Editing a minibinder against a molybdopterin oxidoreductase

The target was a molybdopterin oxidoreductase from Eubacteriales, possibly just one domain of the protein.

Target sequence: MMVQCVCCPVCCRIKIDGEEISGNRCGRGYNYAKSLLQEEDDYVYGKIRIDSLMVSGLPVKTDKKVKKIYHQAILKEIFNLRAKAPINVGDVIKKNILDLGVNIVSQKRILK

Its site combined strands, loops and a helical face, mixing hydrophobic and charged side chains. The binder, a 91-residue miniprotein, met it with its first two helices.

Starting binder: SEPPKEMEAFFMVAQQFAEQIKQMIRRRLRQNGLGDVSEDEFEDLVLDVFDSLWDYLERNEDFDDLAAIRRFVVQKISQHVQKLKRRRRRS

Computed backbone of the complex, before any changes:
């Protein structure tokens, strides 16, 4: 799994394979990657473009908590999603994102 | 589609602030006597703050001004917590 380090402007890409961490250029990058392995699972939140007469963006989130190591990849996928009104709360926008058994679902009802 | 560099900056900001935002919301809720909110209420509040943050970042292409972003987030958290506090007082 690849993540981008957020600790400095270099933004090095860090590989996480099980519990093995590589590709970091400094100790802060290593500690960031290690924290992702240790932190509790959480939802990923995002906003996507929607084809609608009333609004331009649709708030979404994952329907399950996921390991922090996947959050960057999921968020990148969310930015590429598009939706079209009408949308109800809980509607699945993308099924089984990144083959993780996790869906991206709408958090708002957009009628038109 | 838009340039990848803007998307990368957005990912960096979102990832950097996500845990801090949740901690800030928890703290502000406790400070206002709202430490007993349900998980659903907490997640709705988190979503509202992130929604506001996404709108802010979309309008303001200076993703590297982390202090300004933090100030915006603090203001939005305060606004939403006060709204919740007022609603409960009226109930």
């Amino acid at each position: 799994m690849m993540v981008q380090c957020v600790c400095c402007p270099v933004c090095c890409r860090i590989k996480i394979d099980g519990e093995e961490i590589s590709g970091n250029r400094c100790g802060r990058g290593y500690n960031y990657a290690k924290s992702l392995l240790q932190e509790e699972d959480d939802y990923v939140y995002g906003k996507i473009r929607i084809d609608s007469l009333m609004v331009s963006g649709l708030p979404v989130k994952t329907d399950k908590k996921v390991k922090k190591i996947y959050h960057q990849a999921i968020l990148k996928e969310i930015f590429n999603l598009r939706a079209k009104a009408p949308i109800n709360v809980g509607d699945v926008i993308k099924k089984n994102i990144l083959d993780l058994g996790v869906n991206i679902v709408s958090q708002k009802r957009i009628l038109k | 589609s838009e340039p990848p560099k803007e998307m990368e900056a957005f990912f960096m900001v979102a990832q950097q602030f996500a845990e801090q935002i949740k901690q800030m919301i928890r703290r502000r809720l406790r400070q206002n006597g709202l430490g007993d909110v349900s998980e659903d209420e907490f997640e709705d509040l988190v979503l509202d703050v992130f929604d506001s943050l996404w709108d802010y970042l979309e309008r303001n292409e200076d993703f590297d001004d982390l202090a300004a972003i933090r100030r915006f987030v603090v203001q939005k958290i305060s606004q939403h917590v006060q709204k919740l506090k007022r609603r409960r007082r009226r109930s």

None of these binders was made or assayed, so all structures and binding effects are predictions. Each mutant was built from, and compared with, the current lead, initially the starting binder.

Mutant 1. K22R/E39T changed the binder's Lys22, in helix 1, which formed a salt bridge with target Asp42 and a hydrogen bond with Tyr45, and its Glu39, in helix 2, which had no lasting contact. The predicted effect on binding was strongly negative. The mutant could not be placed reliably on the target. Arginine keeps the charge, but its broader tip may have fitted poorly.

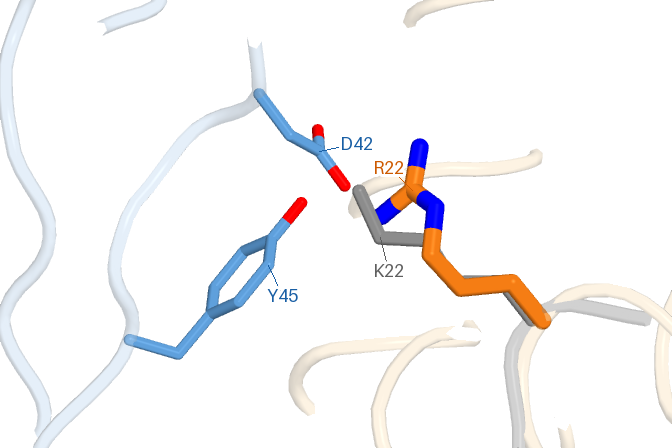
K22R laid onto the earlier pose near Asp42 and Tyr45, with the old side chain gray, the new one orange and target residues blue. The close-ups each come from a single predicted structure, whose polar contacts are dashed; the text goes by what most predictions agree on, which may be fewer bonds.

Mutant 2. E19D/K22R paired the same arginine with a shortening of the binder's Glu19, which bridged to target Lys68 but lay near the like-charged Glu39 and Asp42. This mutant was predicted to bind much more loosely, again with no dependable placement. Two setbacks cast suspicion on arginine, although it was never tried alone.

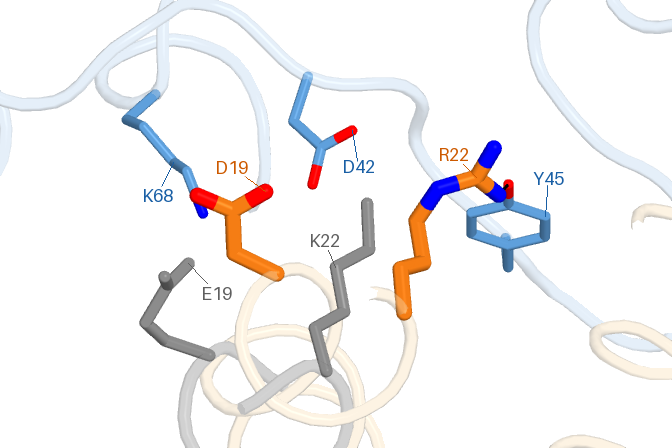
E19D and K22R with the target's Asp42, Tyr45 and Lys68.

Mutant 3. F10M/Q15F altered two helix 1 residues: Phe10, which made no regular contact, and Gln15, which rested against target Gln72. Relative to the current lead, the modelled interaction was far weaker, and its geometry uncertain. A rigid ring may have been unsuitable at position 15, or losing Phe10 may have disturbed the binder's own packing.

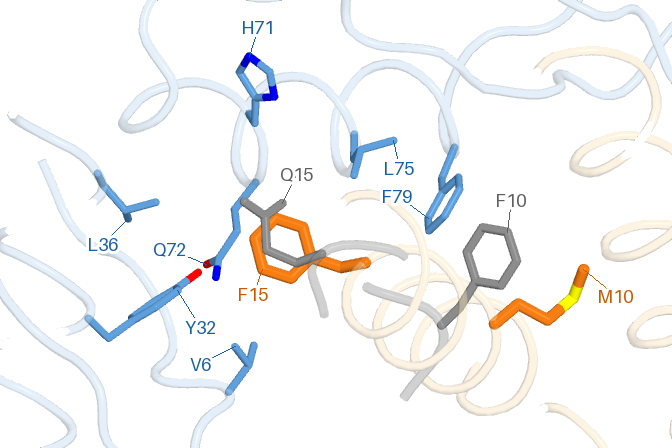
F10M and Q15F with target residues including His71, Gln72, Leu75 and Phe79.

Mutant 4. Q16F/E39L put hydrophobic side chains at the binder's Gln16, which grazed target Val6, and at its non-contacting Glu39. The mutant was expected to bind far less avidly than the current lead. With no trustworthy model of the complex, neither edit could be singled out.

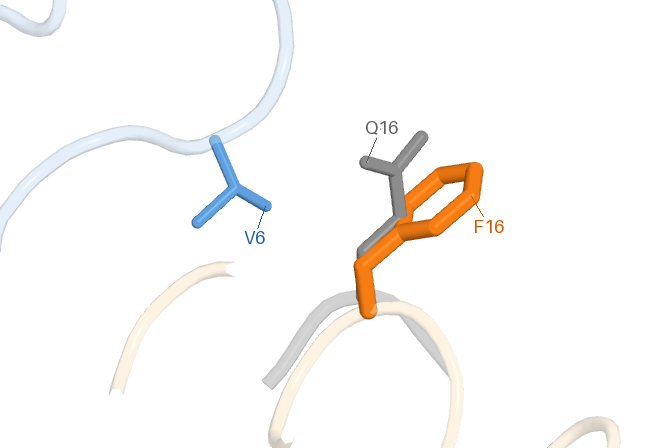
Q16F laid onto the earlier pose beside the target's Val6.

Mutant 5. Q16H changed only that glutamine at the edge of target Val6. With this edit, binding was predicted to improve, and the mutant became the current lead. His16 lay against Val6 and Tyr32, and the binder shifted. Its Gln15 left target Gln72 and hydrogen-bonded to the backbone of Tyr43, while its Met12 reached Leu75 and Lys76. A compact, polar ring probably helped seat helix 1.

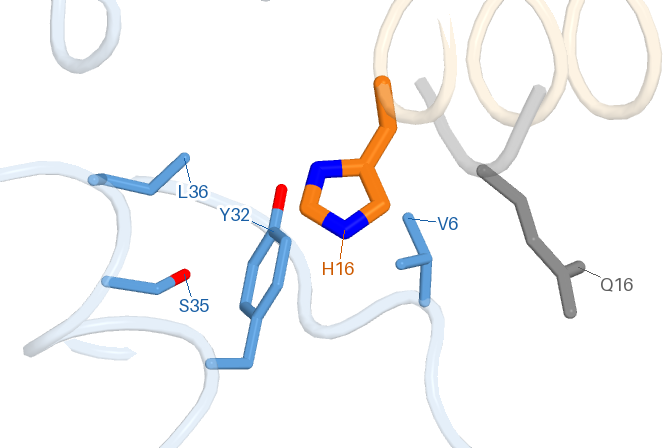
Q16H, with the old binder laid onto the new pose, near the target's Val6, Tyr32, Ser35 and Leu36.

Mutant 6. D64H replaced a binder loop aspartate that had no persistent target contact. Following this edit, the target was predicted to be bound less well. His64 made no lasting contact either, and the one addition, binder Leu47 against target Tyr45, did not explain the decline.

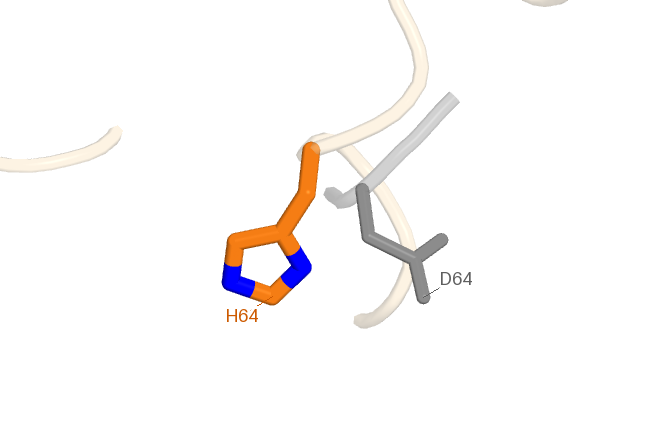
D64H, with the old binder laid onto the new pose and no target residue near enough to draw.

Mutant 7. M12Y/D64H combined the loop edit with a change at the binder's Met12, which lay against target Leu75, Lys76 and Phe79. The computed effect on binding was strongly negative. Tyr12 kept Leu75 but traded the other two for Gln4 and Gln72, while His64 reached Pro9. The stiffer tyrosine may have been hard to accommodate in this particular lead.

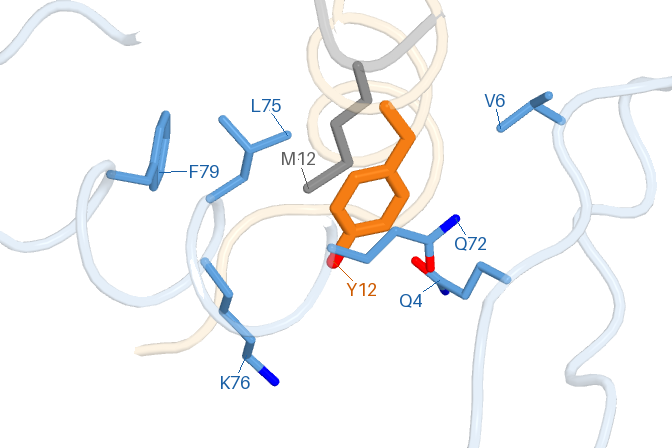
M12Y among the target's Gln4, Val6, Gln72, Leu75, Lys76 and Phe79.

Mutant 8. L47A trimmed the binder's Leu47, which sat against target Pro59 and Gln107 from helix 2. Predicted binding was much looser. Ala47 retained only Gln107, and two helix 1 contacts, with target Leu75 and Val44, disappeared. A new salt bridge from binder Asp48 to target Lys108 did not compensate. A methyl group was probably too small to support the helix here.

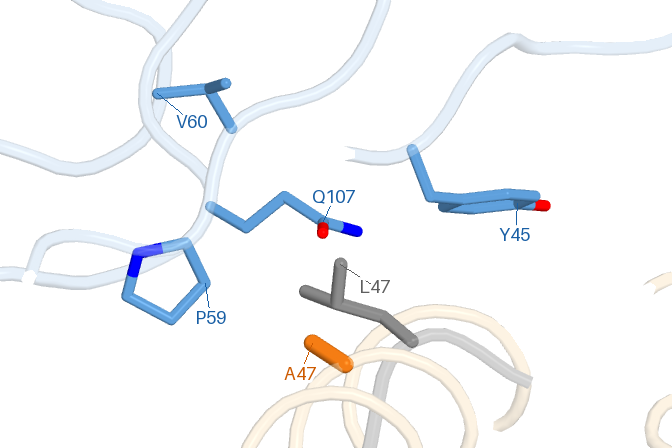
L47A with the target's Tyr45, Pro59, Val60 and Gln107.

Mutant 9. E43K/D51G removed two acids from helix 2. Glu43, though near target Asp42, touched Tyr43, hydrogen-bonded to Tyr45 and paired with Lys61; Asp51 paired with target Lys47. Relative to the current lead, the predicted interaction was far weaker, with no well-defined arrangement. Lys43 might have repelled target Lys61, and glycine might have loosened the helix.

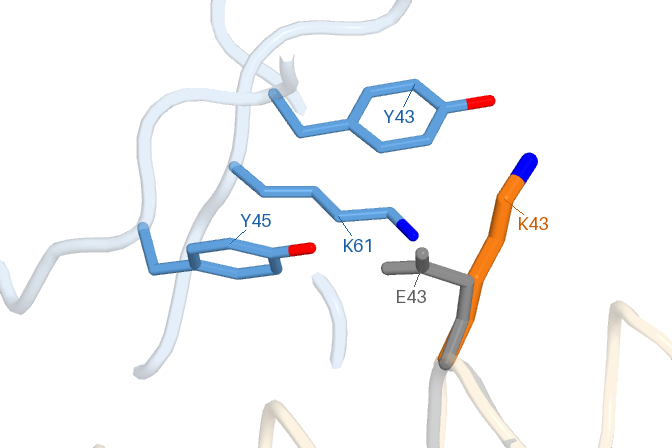
E43K laid onto the earlier pose near the target's Tyr43, Tyr45 and Lys61.

Mutant 10. A9H/L47V changed the binder's Ala9, a helix 1 residue without regular contacts, and its Leu47, still against target Pro59 and Gln107. The mutant was expected to bind more avidly and became the current lead. His9 brushed target Cys11, Val47 met Tyr45 and Gln107, and the Asp48 bridge to target Lys108 appeared. Valine plausibly supplied bulk that alanine lacked, but the credit belonged to the pair.

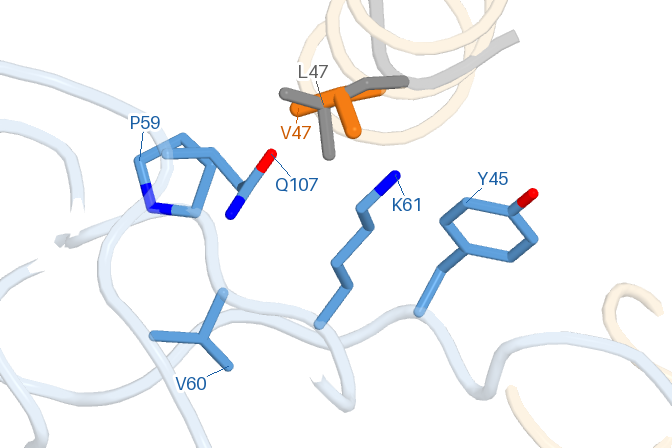
L47V with the target's Tyr45, Pro59, Val60, Lys61 and Gln107.

Mutant 11. M12Y/D64H was applied to this new lead, where Met12 touched target Gln72, Leu75 and Lys76, and Asp64 had no regular partner. Binding was predicted to be essentially untouched, and the lead stayed. Tyr12 again met Gln4, Gln72 and Leu75, while His64 skimmed Pro9. The contrast with mutant 7 suggested that the pair's effect depended on the rest of the binder, though these similar contacts did not reveal why.

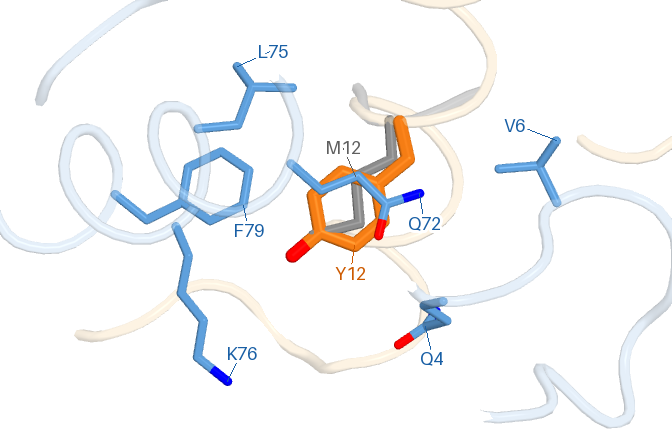
M12Y with target residues including Gln4, Gln72, Leu75 and Lys76.

Mutant 12. E8L/M12Y/E19G/D64H added two helix 1 edits to that pair. The binder's Glu8 lay against target Lys76 and Phe79, and its Glu19 near Asp42. Following these edits, the target was predicted to be bound better, and all four entered the current lead. Leu8 kept both neighbours, Tyr12 sat as in mutant 11, Gly19 hardly reached Asp42, and His64 rested on Cys8 and Pro9, hydrogen-bonding to the Cys8 backbone. Comparison with mutant 11 pointed to E8L and E19G together: leucine probably suited the aromatic Phe79, while glycine removed a repulsion.

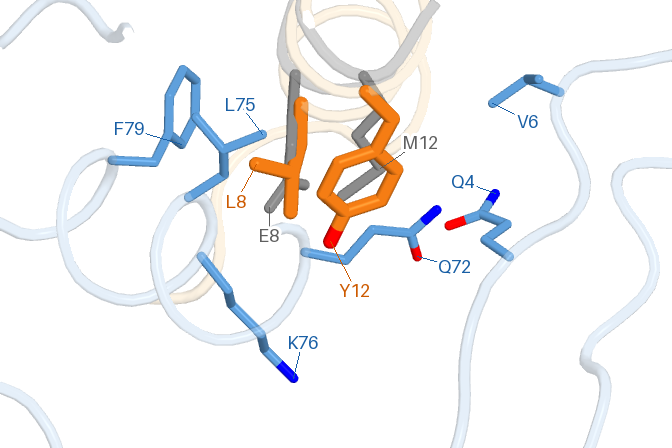
E8L and M12Y with target residues including Gln4, Gln72, Leu75, Lys76 and Phe79.

Mutant 13. Q15N/K22Y changed two hydrogen-bonding residues of the binder. Gln15 now bonded to target His71 and the backbone of Tyr43 and Tyr45, and touched Val44 and Leu75; Lys22 still held Asp42 and Tyr45. The predicted effect was strongly negative, and no reliable binding mode emerged. Asparagine may have been too short for that network, or tyrosine too large for position 22.

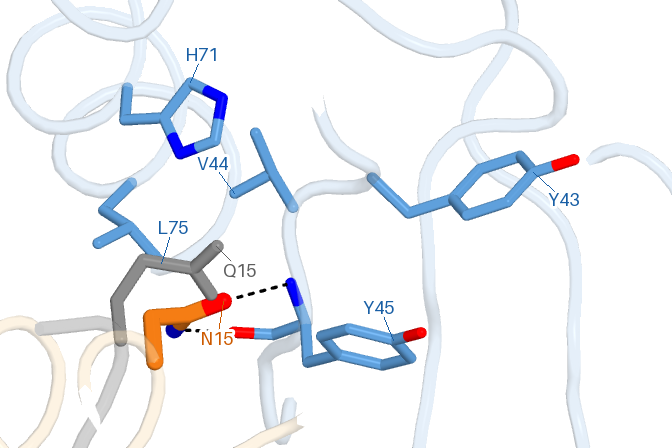
Q15N with the target's Tyr43, Val44, Tyr45, His71 and Leu75.

Mutant 14. K22H/W54F changed the same lysine and the binder's Trp54, in helix 2, which covered target Tyr45, Gly46 and Lys47. The mutant was predicted to bind about as tightly as the current lead, which was retained. Phe54 kept all three contacts, and His22 kept its hydrogen bond to Tyr45 but lost the salt bridge. That bridge therefore seemed dispensable, at least in this combination.

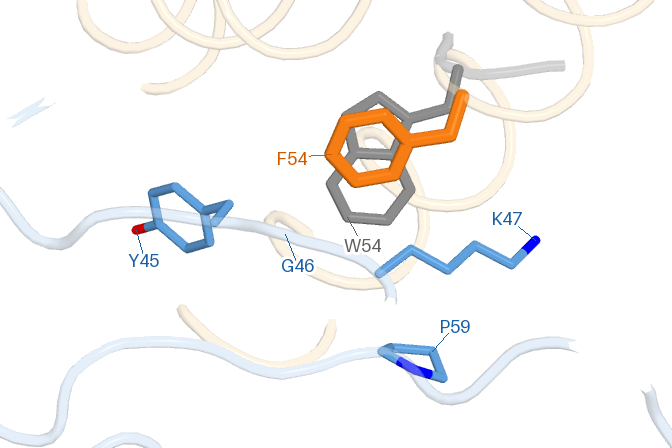
W54F with the target's Tyr45, Gly46, Lys47 and Pro59.

Mutant 15. I25A/D51V shortened the binder's Ile25, a non-contacting helix 1 residue, and replaced its Asp51, which bridged to target Lys47. Relative to the current lead, the modelled interaction was stronger, and both edits were kept. Ala25 stayed clear of the target, while Val51 settled against Pro59. The bridges from binder positions 51 and 55 to Lys47 both vanished. Nonpolar packing may have outweighed them, although an indirect effect of I25A remained possible.

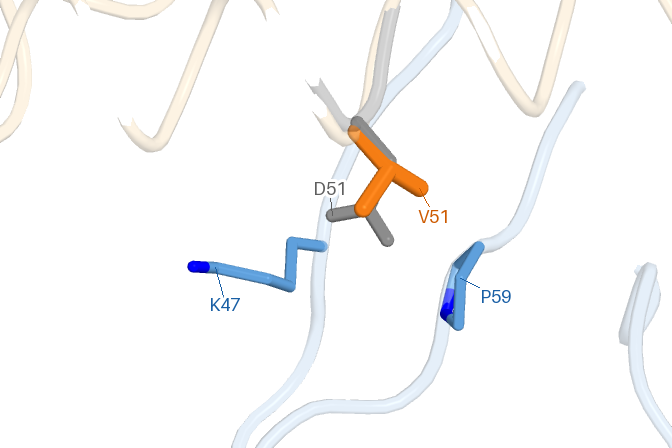
D51V with the target's Lys47 and Pro59.

Mutant 16. S91Q changed the binder's terminal serine, which had no lasting target contact. The mutant was expected to bind about as well as the current lead and was not adopted. Gln91 found no partner either, consistent with a position outside the interface.

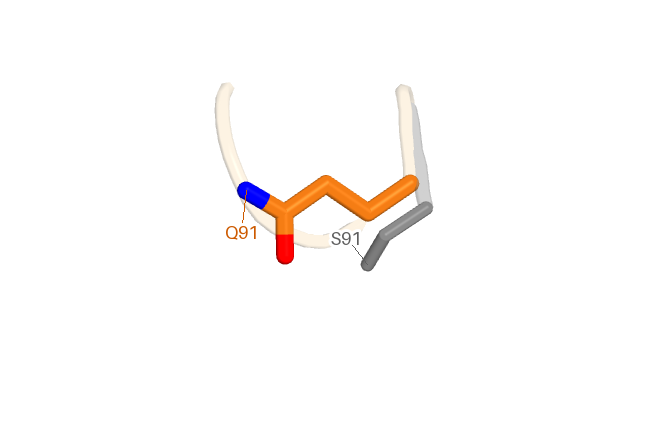
S91Q, with no target residue near enough to draw.

The best design was mutant 15, carrying E8L/A9H/M12Y/Q16H/E19G/I25A/L47V/D51V/D64H. It was predicted to bind far better than the starting binder, with a confidently modelled interface.

Final binder: SEPPKEMLHFFYVAQHFAGQIKQMARRRLRQNGLGDVSEDEFEDLVVDVFVSLWDYLERNEDFHDLAAIRRFVVQKISQHVQKLKRRRRRS

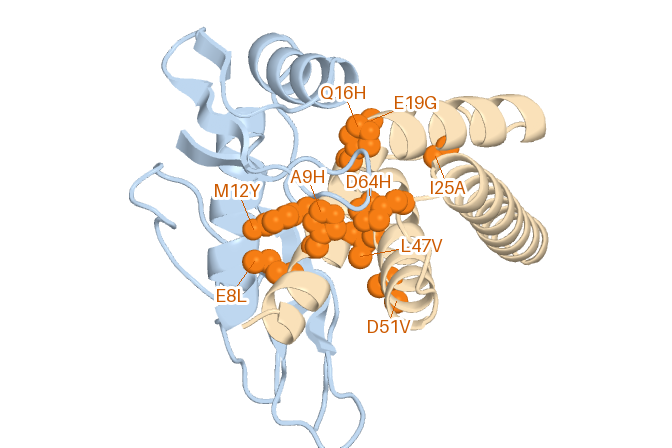
The final complex, with the target pale blue, the binder pale orange and side chains that differ from the start as orange spheres.

Along helix 1, the predictions favored nonpolar side chains at binder positions 7, 8 and 11 around target Phe79, and histidine at 16 against Val6 and Tyr32, the only gain traced to a single edit. Gln15 supplied hydrogen bonds to the target's backbone and His71, and Lys22 or His22 bonded to Tyr45. His9, Tyr12 and loop His64 added contacts, but helped only as parts of combinations, if at all.

Along helix 2, the favored design surrounded target Tyr45 with Val46, Val47, Phe50 and Trp54, where phenylalanine also seemed acceptable. It placed Val51 on target Pro59, and acids at 43 and 48 opposite target Lys61 and Lys108.

The predictions argued against alanine at binder position 47 and against D64H alone. More tentatively, since these edits came in groups, they disfavored an acid at 19, replacing Gln15, arginine or tyrosine at 22, phenylalanine at 16, lysine at 43 and glycine at 51.